Improving a minibinder against UPF0301 protein CMN45_07840

The target is UPF0301 protein CMN45_07840, from Alphaproteobacteria.

Target sequence: MMKNALTGQLLIASPQIDDTRFANSVILICKHDSDQAMGLIINQKVNNLDLDALTSQLDIGTPLFNGDVPIHYGGPVEKSRGIVLHSKDHMIPESIIIGDVAAMTANIRIISEIAEGHGPSEFIIALGHAGWTAGQLEKEIKDNCWITMPYAHDLVFSCLSRNQWQDCYSRLGIATEHMSSSIGHA

Starting binder sequence: SIRREVLRIFQENPLDLRVLFEKIKRLKDENEGEISQDLRRRLGRMMFELFLIALENEEELEEIVRAFAADEEQAEEFRREWREHQRQ

Modelled complex:
């Protein structure tokens, strides 16, 4: 078992990160052990992709979901596969607990339960995920590609923040005004 | 109705785009004579928008176009939009 497992913590992309797919990303680490790490980007919505809006194009008259259901870009791995990150107030047998702070579920039933109004009270639907092989995440942190931060429920599930990346840096006490001109425009 | 069966497919299957592709394509193919041109265009738009982030090359794009574009006009719309997306 790893001494410093990061499951349930946030990774915040450093301005030094070279991979543009992760620029300004905030990642919840869903799994971290000696063999691998896996995470979900929680702050990047897929443009114009909302399950309720998509299905409303079929002109059924009654929405299937209770409100907007935006889909997030979870990362570059398996972009055709969806994962639901959600609160623990509703679980199914296939749900996997993330560091005692949240759950993730890839199984079909969680989507149908959300549609029926019986699902978790808070959820994010993501396509794709981020993955690291053995030792890779630890090396990237040592190389200053990521800053770690304790889980913050309101940054993960609150839709009030216009810039979760900036908010993470603010909570850490790190000034970002000299970084990217595109970040934090209000 | 076919519309409600599409919605059931979204509700009853994992958000796995390959599974959704196959099930919705089968439903469309099995009901070919019952689908209006308006519904064809709506389904095509829905499927293109759903898959856009996952389409990594022109071969994958053309698979969506072949299966779901209602006509050549819509096929060209999807190709143009996909190429623009790739430049971002």
């Amino acid at each position: 078992m790893m001494k410093n497992a990061l499951t349930g913590q946030l990774l915040i992309a450093s301005p030094q990160i070279d991979d543009t797919r992760f620029a300004n990303s905030v990642i919840l680490i869903c799994k971290h052990d000696s063999d691998q790490a896996m995470g979900l980007i929680i702050n990047q919505k897929v443009n114009n992709l909302d399950l309720d809006a998509l299905t409303s194009q079929l002109d059924i008259g009654t929405p299937l979901f209770n409100g907007d259901v935006p889909i997030h870009y979870g990362g570059p791995v398996e972009k055709s596969r969806g994962i639901v990150l959600h609160s623990k107030d509703h679980m199914i047998p296939e749900s996997i607990i993330i560091g005692d702070v949240a759950a993730m579920t890839a199984n079909i039933r969680i989507i149908s339960e959300i549609a029926e109004g019986h699902g978790p009270s808070e959820f994010i639907i993501a396509l794709g995920h981020a993955g690291w092989t053995a030792g890779q995440l630890e090396k990237e942190i040592k190389d200053n590609c990521w800053i770690t931060m304790p889980y913050a429920h309101d940054l993960v599930f609150s839709c009030l923040s216009r810039n979760q990346w900036q908010d993470c840096y603010s909570r850490l006490g790190i000034a970002t005004e000299h970084m990217s001109s595109s970040i934090g425009h209000a | 109705s076919i519309r409600r069966e599409v919605l059931r497919i979204f509700q009853e299957n994992p958000l796995d785009l390959r599974v959704l592709f196959e099930k919705i394509k089968r439903l469309k193919d099995e009901n070919e004579g019952e689908i209006s041109q308006d519904l064809r265009r709506r389904l095509g738009r829905m499927m293109f928008e759903l898959f856009l982030i996952a389409l990594e090359n022109e071969e994958e794009l053309e698979e969506i176009v072949r299966a779901f574009a209602a006509d050549e006009e819509q096929a060209e719309e999807f190709r143009r939009e996909w190429r623009e997306h790739q430049r971002q």

Nothing here is measured: every structure and every effect on binding is a computed prediction.

Round 1. We mutate the binder from L to I at position 50, in helix 3, and E to Y at position 56, in the following loop. L50 packs against target L54, and E56 forms a salt bridge with target K79. Introducing the pair is predicted to lower binding sharply, so we keep the starting design. No reliable pose emerges. Losing the salt bridge or branching the side chain next to the helix backbone could each be responsible.

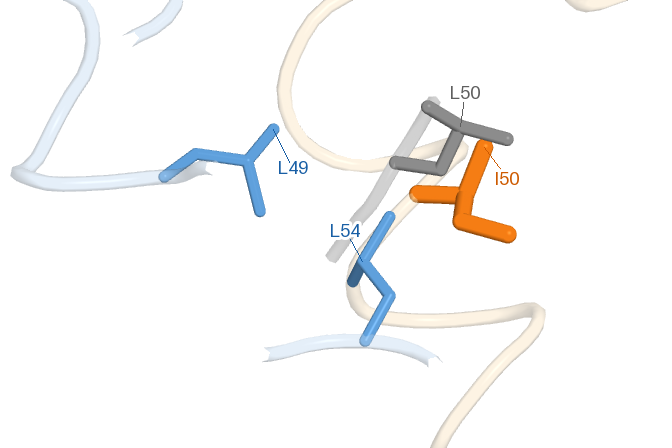
L to I at binder position 50 near target L49 and L54, with the old side chain gray, the new one orange and target residues blue. Only one of the repeated predictions is pictured each time, with dashes for its possible hydrogen bonds; only those that persist from model to model count as bonds in the text.

Round 2. We change Q to L at position 11 in helix 1, where the glutamine rests on target L64. In our computational screen, this mutation is predicted to strengthen binding, giving the best design so far. L11 lies against target S112, while binder L43 loses contact with target L58. Leucine probably suits this largely nonpolar neighborhood better than a polar amide does.

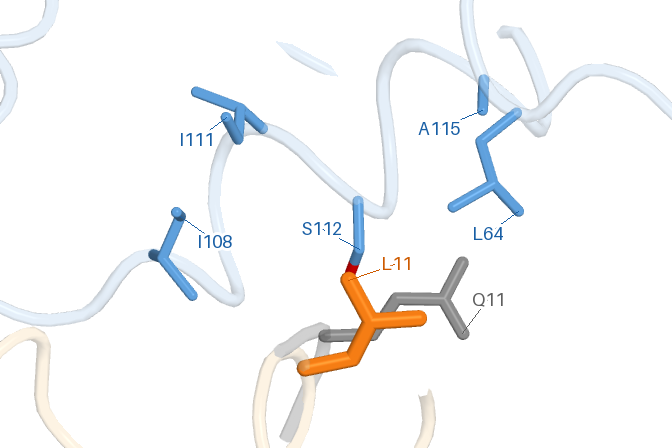
Q to L at binder position 11, with target L64, I108, I111, S112 and A115.

Round 3. We try L to A at position 11, D to H at loop position 16 and L to T at position 50. L11 contacts target S112, D16 forms a salt bridge with target R81, and L50 now only grazes target L49, L54 and L127. With these mutations, predicted binding comes out far weaker than for the best design so far. A11 and T50 make only faint contact, H16 meets target S80 and R81 without a salt bridge, and the binder shifts. Shrinking two leucines and removing a charge may all contribute.

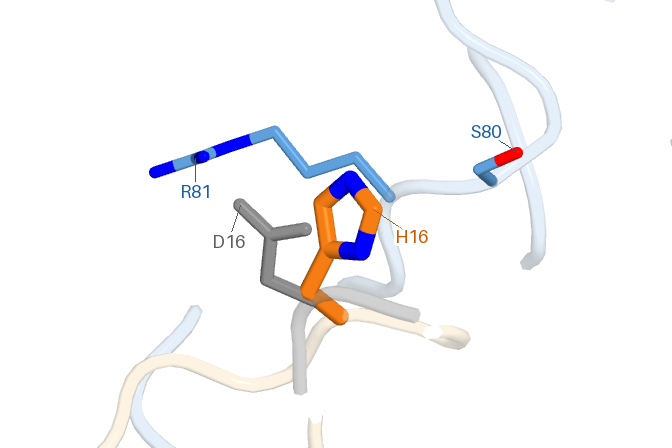
D to H at binder position 16, with target S80 and R81.

Round 4. We change R to E at position 3 in helix 1, D to Q at position 16 and L to F at position 50. R3 lies on target L58, D16 pairs with R81, and L50 makes light contact. Introducing these mutations is expected to lower binding, so we discard them. E3 still touches L58, Q16 hydrogen-bonds to R81, and F50 packs against target L49, L54 and I71. The neutral hydrogen bond may be a poor substitute for the salt bridge, though binder L17 also loses target L127.

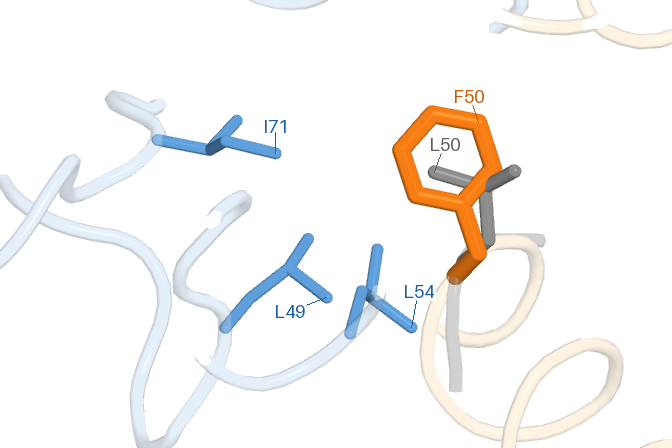
L to F at binder position 50, with target L49, L54 and I71.

Round 5. We mutate D to N at position 16, the partner of target R81, and M to F at position 46, which packs from helix 3 onto target L54 and L58. In the screen, the pair is predicted to weaken binding and is set aside. F46 keeps both leucine contacts, but N16 merely brushes target S80 and R81. Asparagine is close to aspartate in shape, so the missing charge is a plausible cause, although the phenylalanine may share the blame.

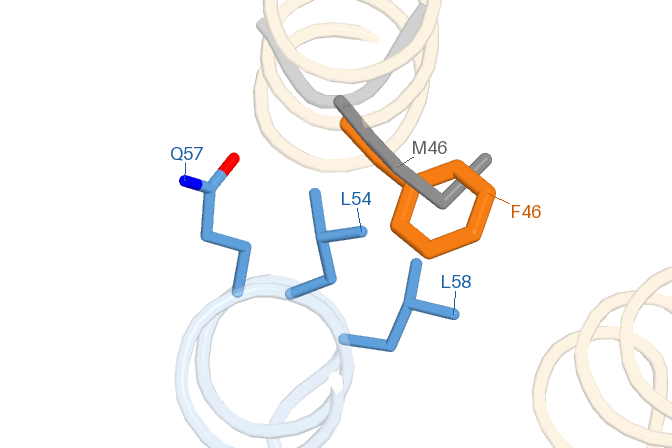
M to F at binder position 46, with target L54, Q57 and L58.

Round 6. We change R to Y at position 18 in helix 2, and M to S at position 46 and A to M at position 54 in helix 3. R18 sits near the like charge of target R81, M46 covers target L54 and L58, and A54 meets target K79 and S80. With this set, modelled binding comes out weaker than for the best design so far. Y18 rests on S80 and M54 reaches target V46, Y73 and L127, but S46 leaves the leucines. The pose shifts and helix 1 loses contacts, perhaps because bulk moves from one part of helix 3 to another.

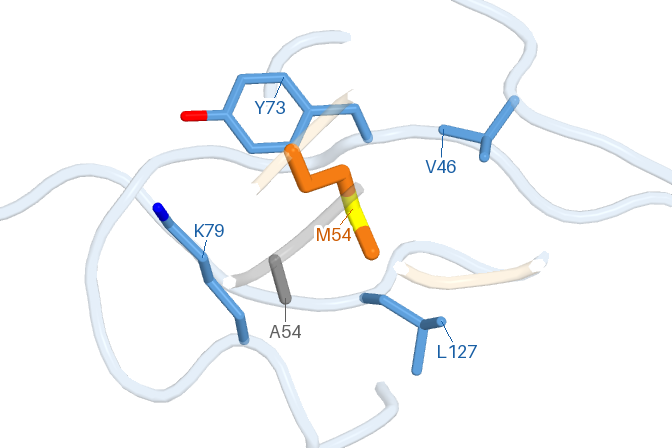
A to M at binder position 54, the old binder overlaid on the new pose, with target V46, Y73, K79 and L127.

Round 7. We try R to K at position 18, near target R81, and E to K at position 49 in helix 3, where the glutamate hydrogen-bonds to target Q57. Introducing both is predicted to raise binding, and we carry them forward. Each lysine touches the target only lightly, while binder R4 gains target I60 and binder L11 gains target L64 and I108. K18 may ease repulsion from R81, but it is still positive, and the lysines' own contacts do not explain the gain.

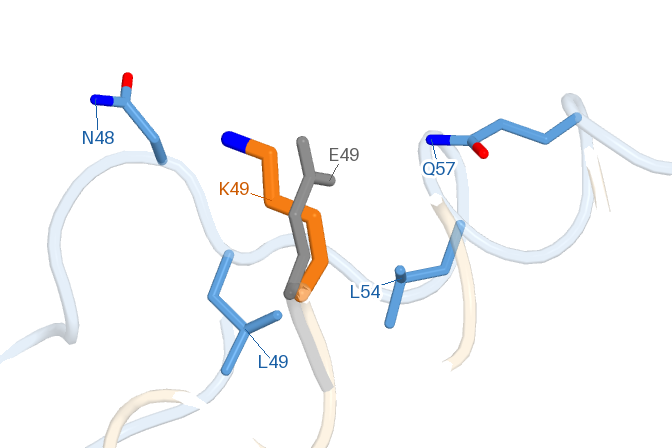
E to K at binder position 49, with target N48, L49, L54 and Q57.

Round 8. We change P to L at loop position 14 and I to F at position 64 in helix 4. P14 skims target A106 and N107, and I64 has no lasting target contact. In the screen, the pair is predicted to strengthen binding, making this the best design so far. L14 packs against target L51, and binder L15 gains target V84, although backbone hydrogen bonds to target A106 and R109 disappear. Better nonpolar packing by the loop is the likelier reason, since F64 stays off the interface, but neither mutation is tested alone.

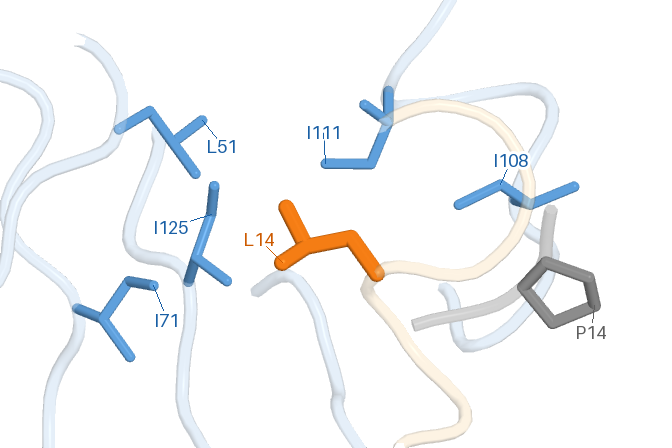
P to L at binder position 14, the old binder overlaid on the new pose, with target L51, I71, I108, I111 and I125.

Round 9. We mutate V to T at position 6 in helix 1 and F to N at position 51 in helix 3. V6 rests on target L58, while F51 has no consistent target contact. With these mutations, predicted binding comes out far weaker than for the best design so far, and the binder cannot be placed reliably. Threonine may bring an unwelcome hydroxyl to a nonpolar contact, or F51 may support the binder's own fold.

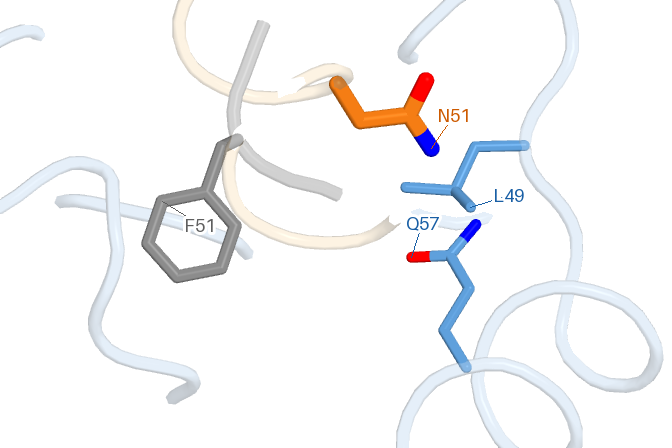
F to N at binder position 51, with target L49 and Q57.

Round 10. We combine V to T at position 6 and F to N at position 51 with Q to E at position 37 in helix 3. Of the original residues, only V6 steadily touches the target, at L58. Introducing all three is predicted to lower binding steeply, again without a dependable pose, and we drop them. The two polar replacements shared with round 9 are probably enough to explain this.

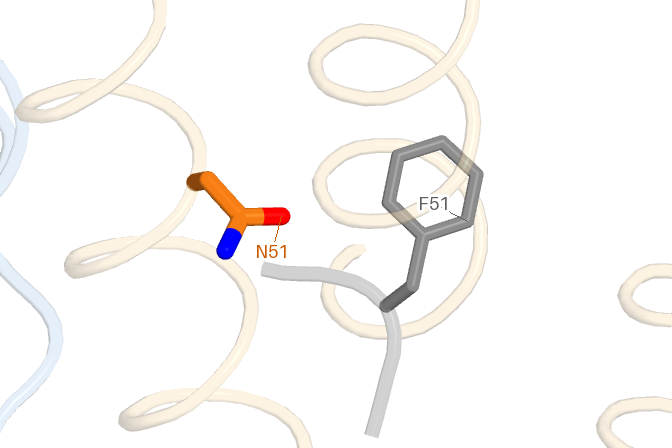
F to N at binder position 51, overlaid on the earlier design's pose, with no target residue near enough to draw.

Round 11. We change only D to W at position 16, where the aspartate lies against target R81 in a salt bridge. In the screen, this mutation is predicted to weaken binding greatly, and we keep D16. No trustworthy pose is found. Tryptophan removes the charge and may crowd the loop. Together with the histidine, glutamine and asparagine variants, this suggests the site prefers a small acidic side chain.

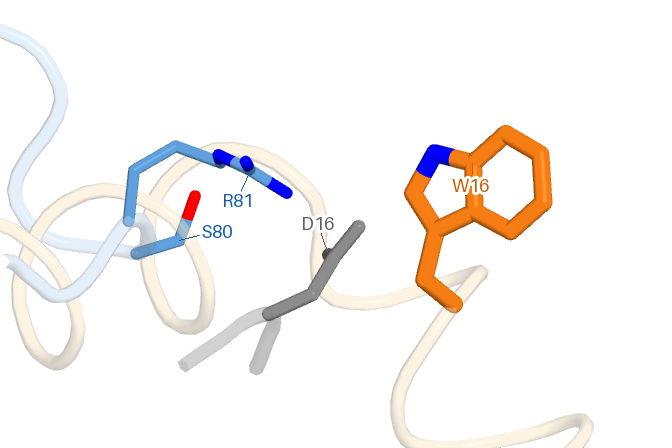
D to W at binder position 16, overlaid on the earlier design's pose, with target S80 and R81.

Round 12. We try R to D at position 4 in helix 1 and L to I at loop position 15. R4 grazes target I60. L15 makes a backbone hydrogen bond with target G82 and nestles among target V84, A106, I108 and I111. With this pair, computed binding comes out far weaker than for the best design so far. D4 has no steady contact, and I15 keeps the hydrogen bond and gains target N107 but loses V84 and I111. Isoleucine's earlier branch may fit this pocket poorly.

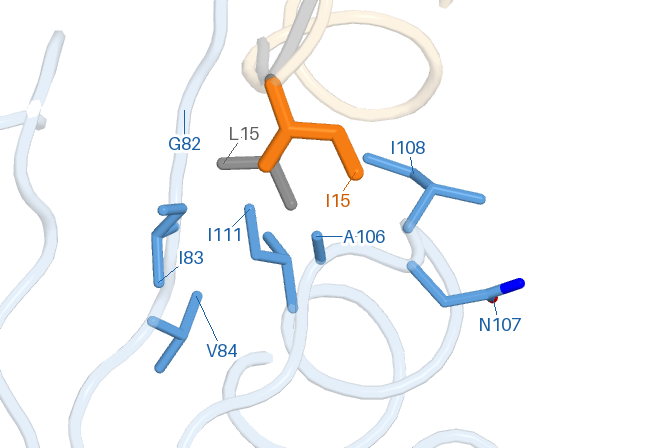
L to I at binder position 15, with target G82, I83, V84, A106, N107, I108 and I111.

Round 13. We change R to E at position 4 and K to N at position 49. R4 brushes target I60, and K49 brushes target L49, L54 and Q57. Introducing both is expected to leave binding intact, so the best design so far stands. E4 loses contact and N49 remains peripheral. An acid seems tolerable at position 4, which points toward position 15 as the main problem in round 12.

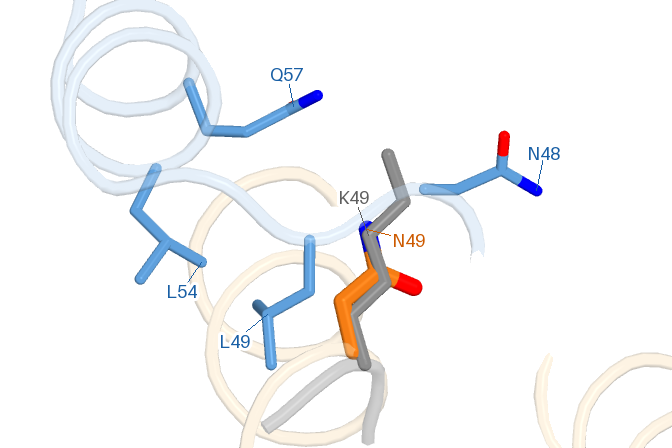
K to N at binder position 49, with target N48, L49, L54 and Q57.

Round 14. We mutate R to M at position 4 and E to S at position 12, both in helix 1, where they lightly touch target I60 and I108, respectively. In the screen, the pair is predicted to leave binding about unchanged and is not adopted. S12 stays marginal. M4 packs on target L58 and I60, but binder V6 loses L58 and binder R3 and L7 lose I60, so the gains and losses may cancel.

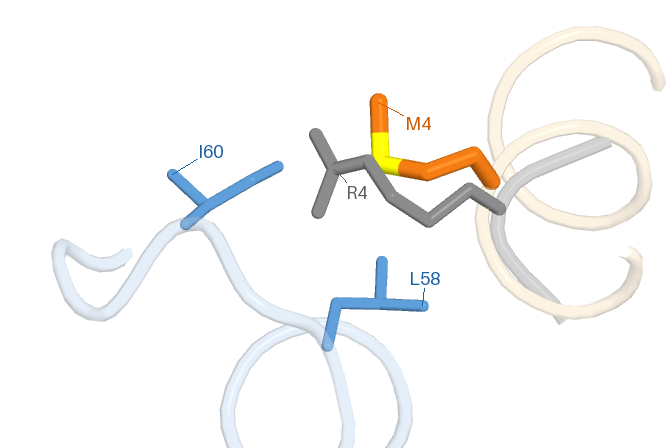
R to M at binder position 4, with target L58 and I60.

Round 15. We change K to Q at position 18, R to M at position 42 in helix 3 and H to E at position 85 in helix 5. K18 lies on target S80, R42 touches target Q57 and hydrogen-bonds to its backbone, and H85 has no steady contact. With these mutations, predicted binding comes out stronger than for the best design so far, and we keep them. M42 packs on target Q57 and L58, binder L50 settles against target L49 and L54, Q18 only skims S80, and E85 stays away. Extra nonpolar packing and less positive charge near target R81 could both help.

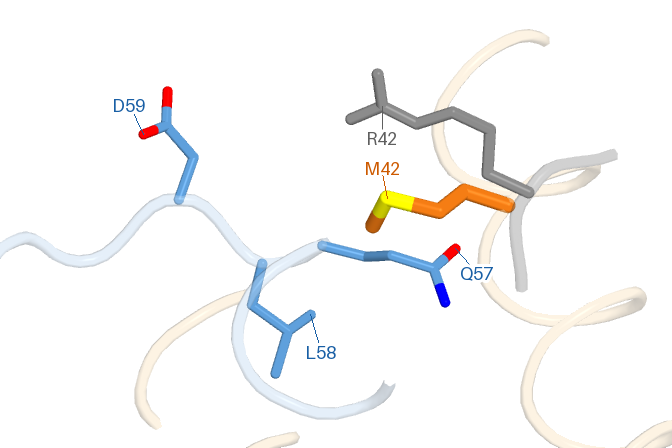
R to M at binder position 42, with target Q57, L58 and D59.

The round 15 design is the best overall, with a confidently modelled interface and far stronger predicted binding than the start. It carries L11, L14, Q18, M42, K49, F64 and E85.

Final binder sequence: SIRREVLRIFLENLLDLQVLFEKIKRLKDENEGEISQDLRRMLGRMMFKLFLIALENEEELEEFVRAFAADEEQAEEFRREWREEQRQ

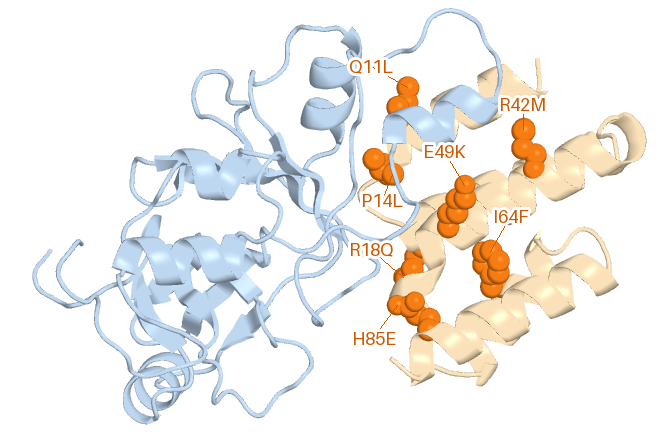
The final complex, with the target pale blue, the binder pale orange and side chains that differ from the start as orange spheres.

The predictions favor a broad nonpolar face over the target's L51, L54, L58, I60 and L64, supplied by binder V6, L7, F10, L11, L14, M42, M46 and L50. Of these, only leucine at position 11 is supported by a mutation made alone. They also favor leucine at position 15, filling the pocket formed by target V84, A106, I108 and I111, with the backbones of binder L15 and L17 hydrogen-bonded to target G82 and S80.

Beside this face, the favored designs pair binder D16 with target R81 and binder E56 with target K79, with stronger evidence for D16. Binder positions 4, 12 and 49 appear tolerant. The predictions argue against replacing D16 and, less certainly because these mutations come in groups, against isoleucine at position 15, replacing L50, and small or polar side chains at positions 6, 11, 46 and 51.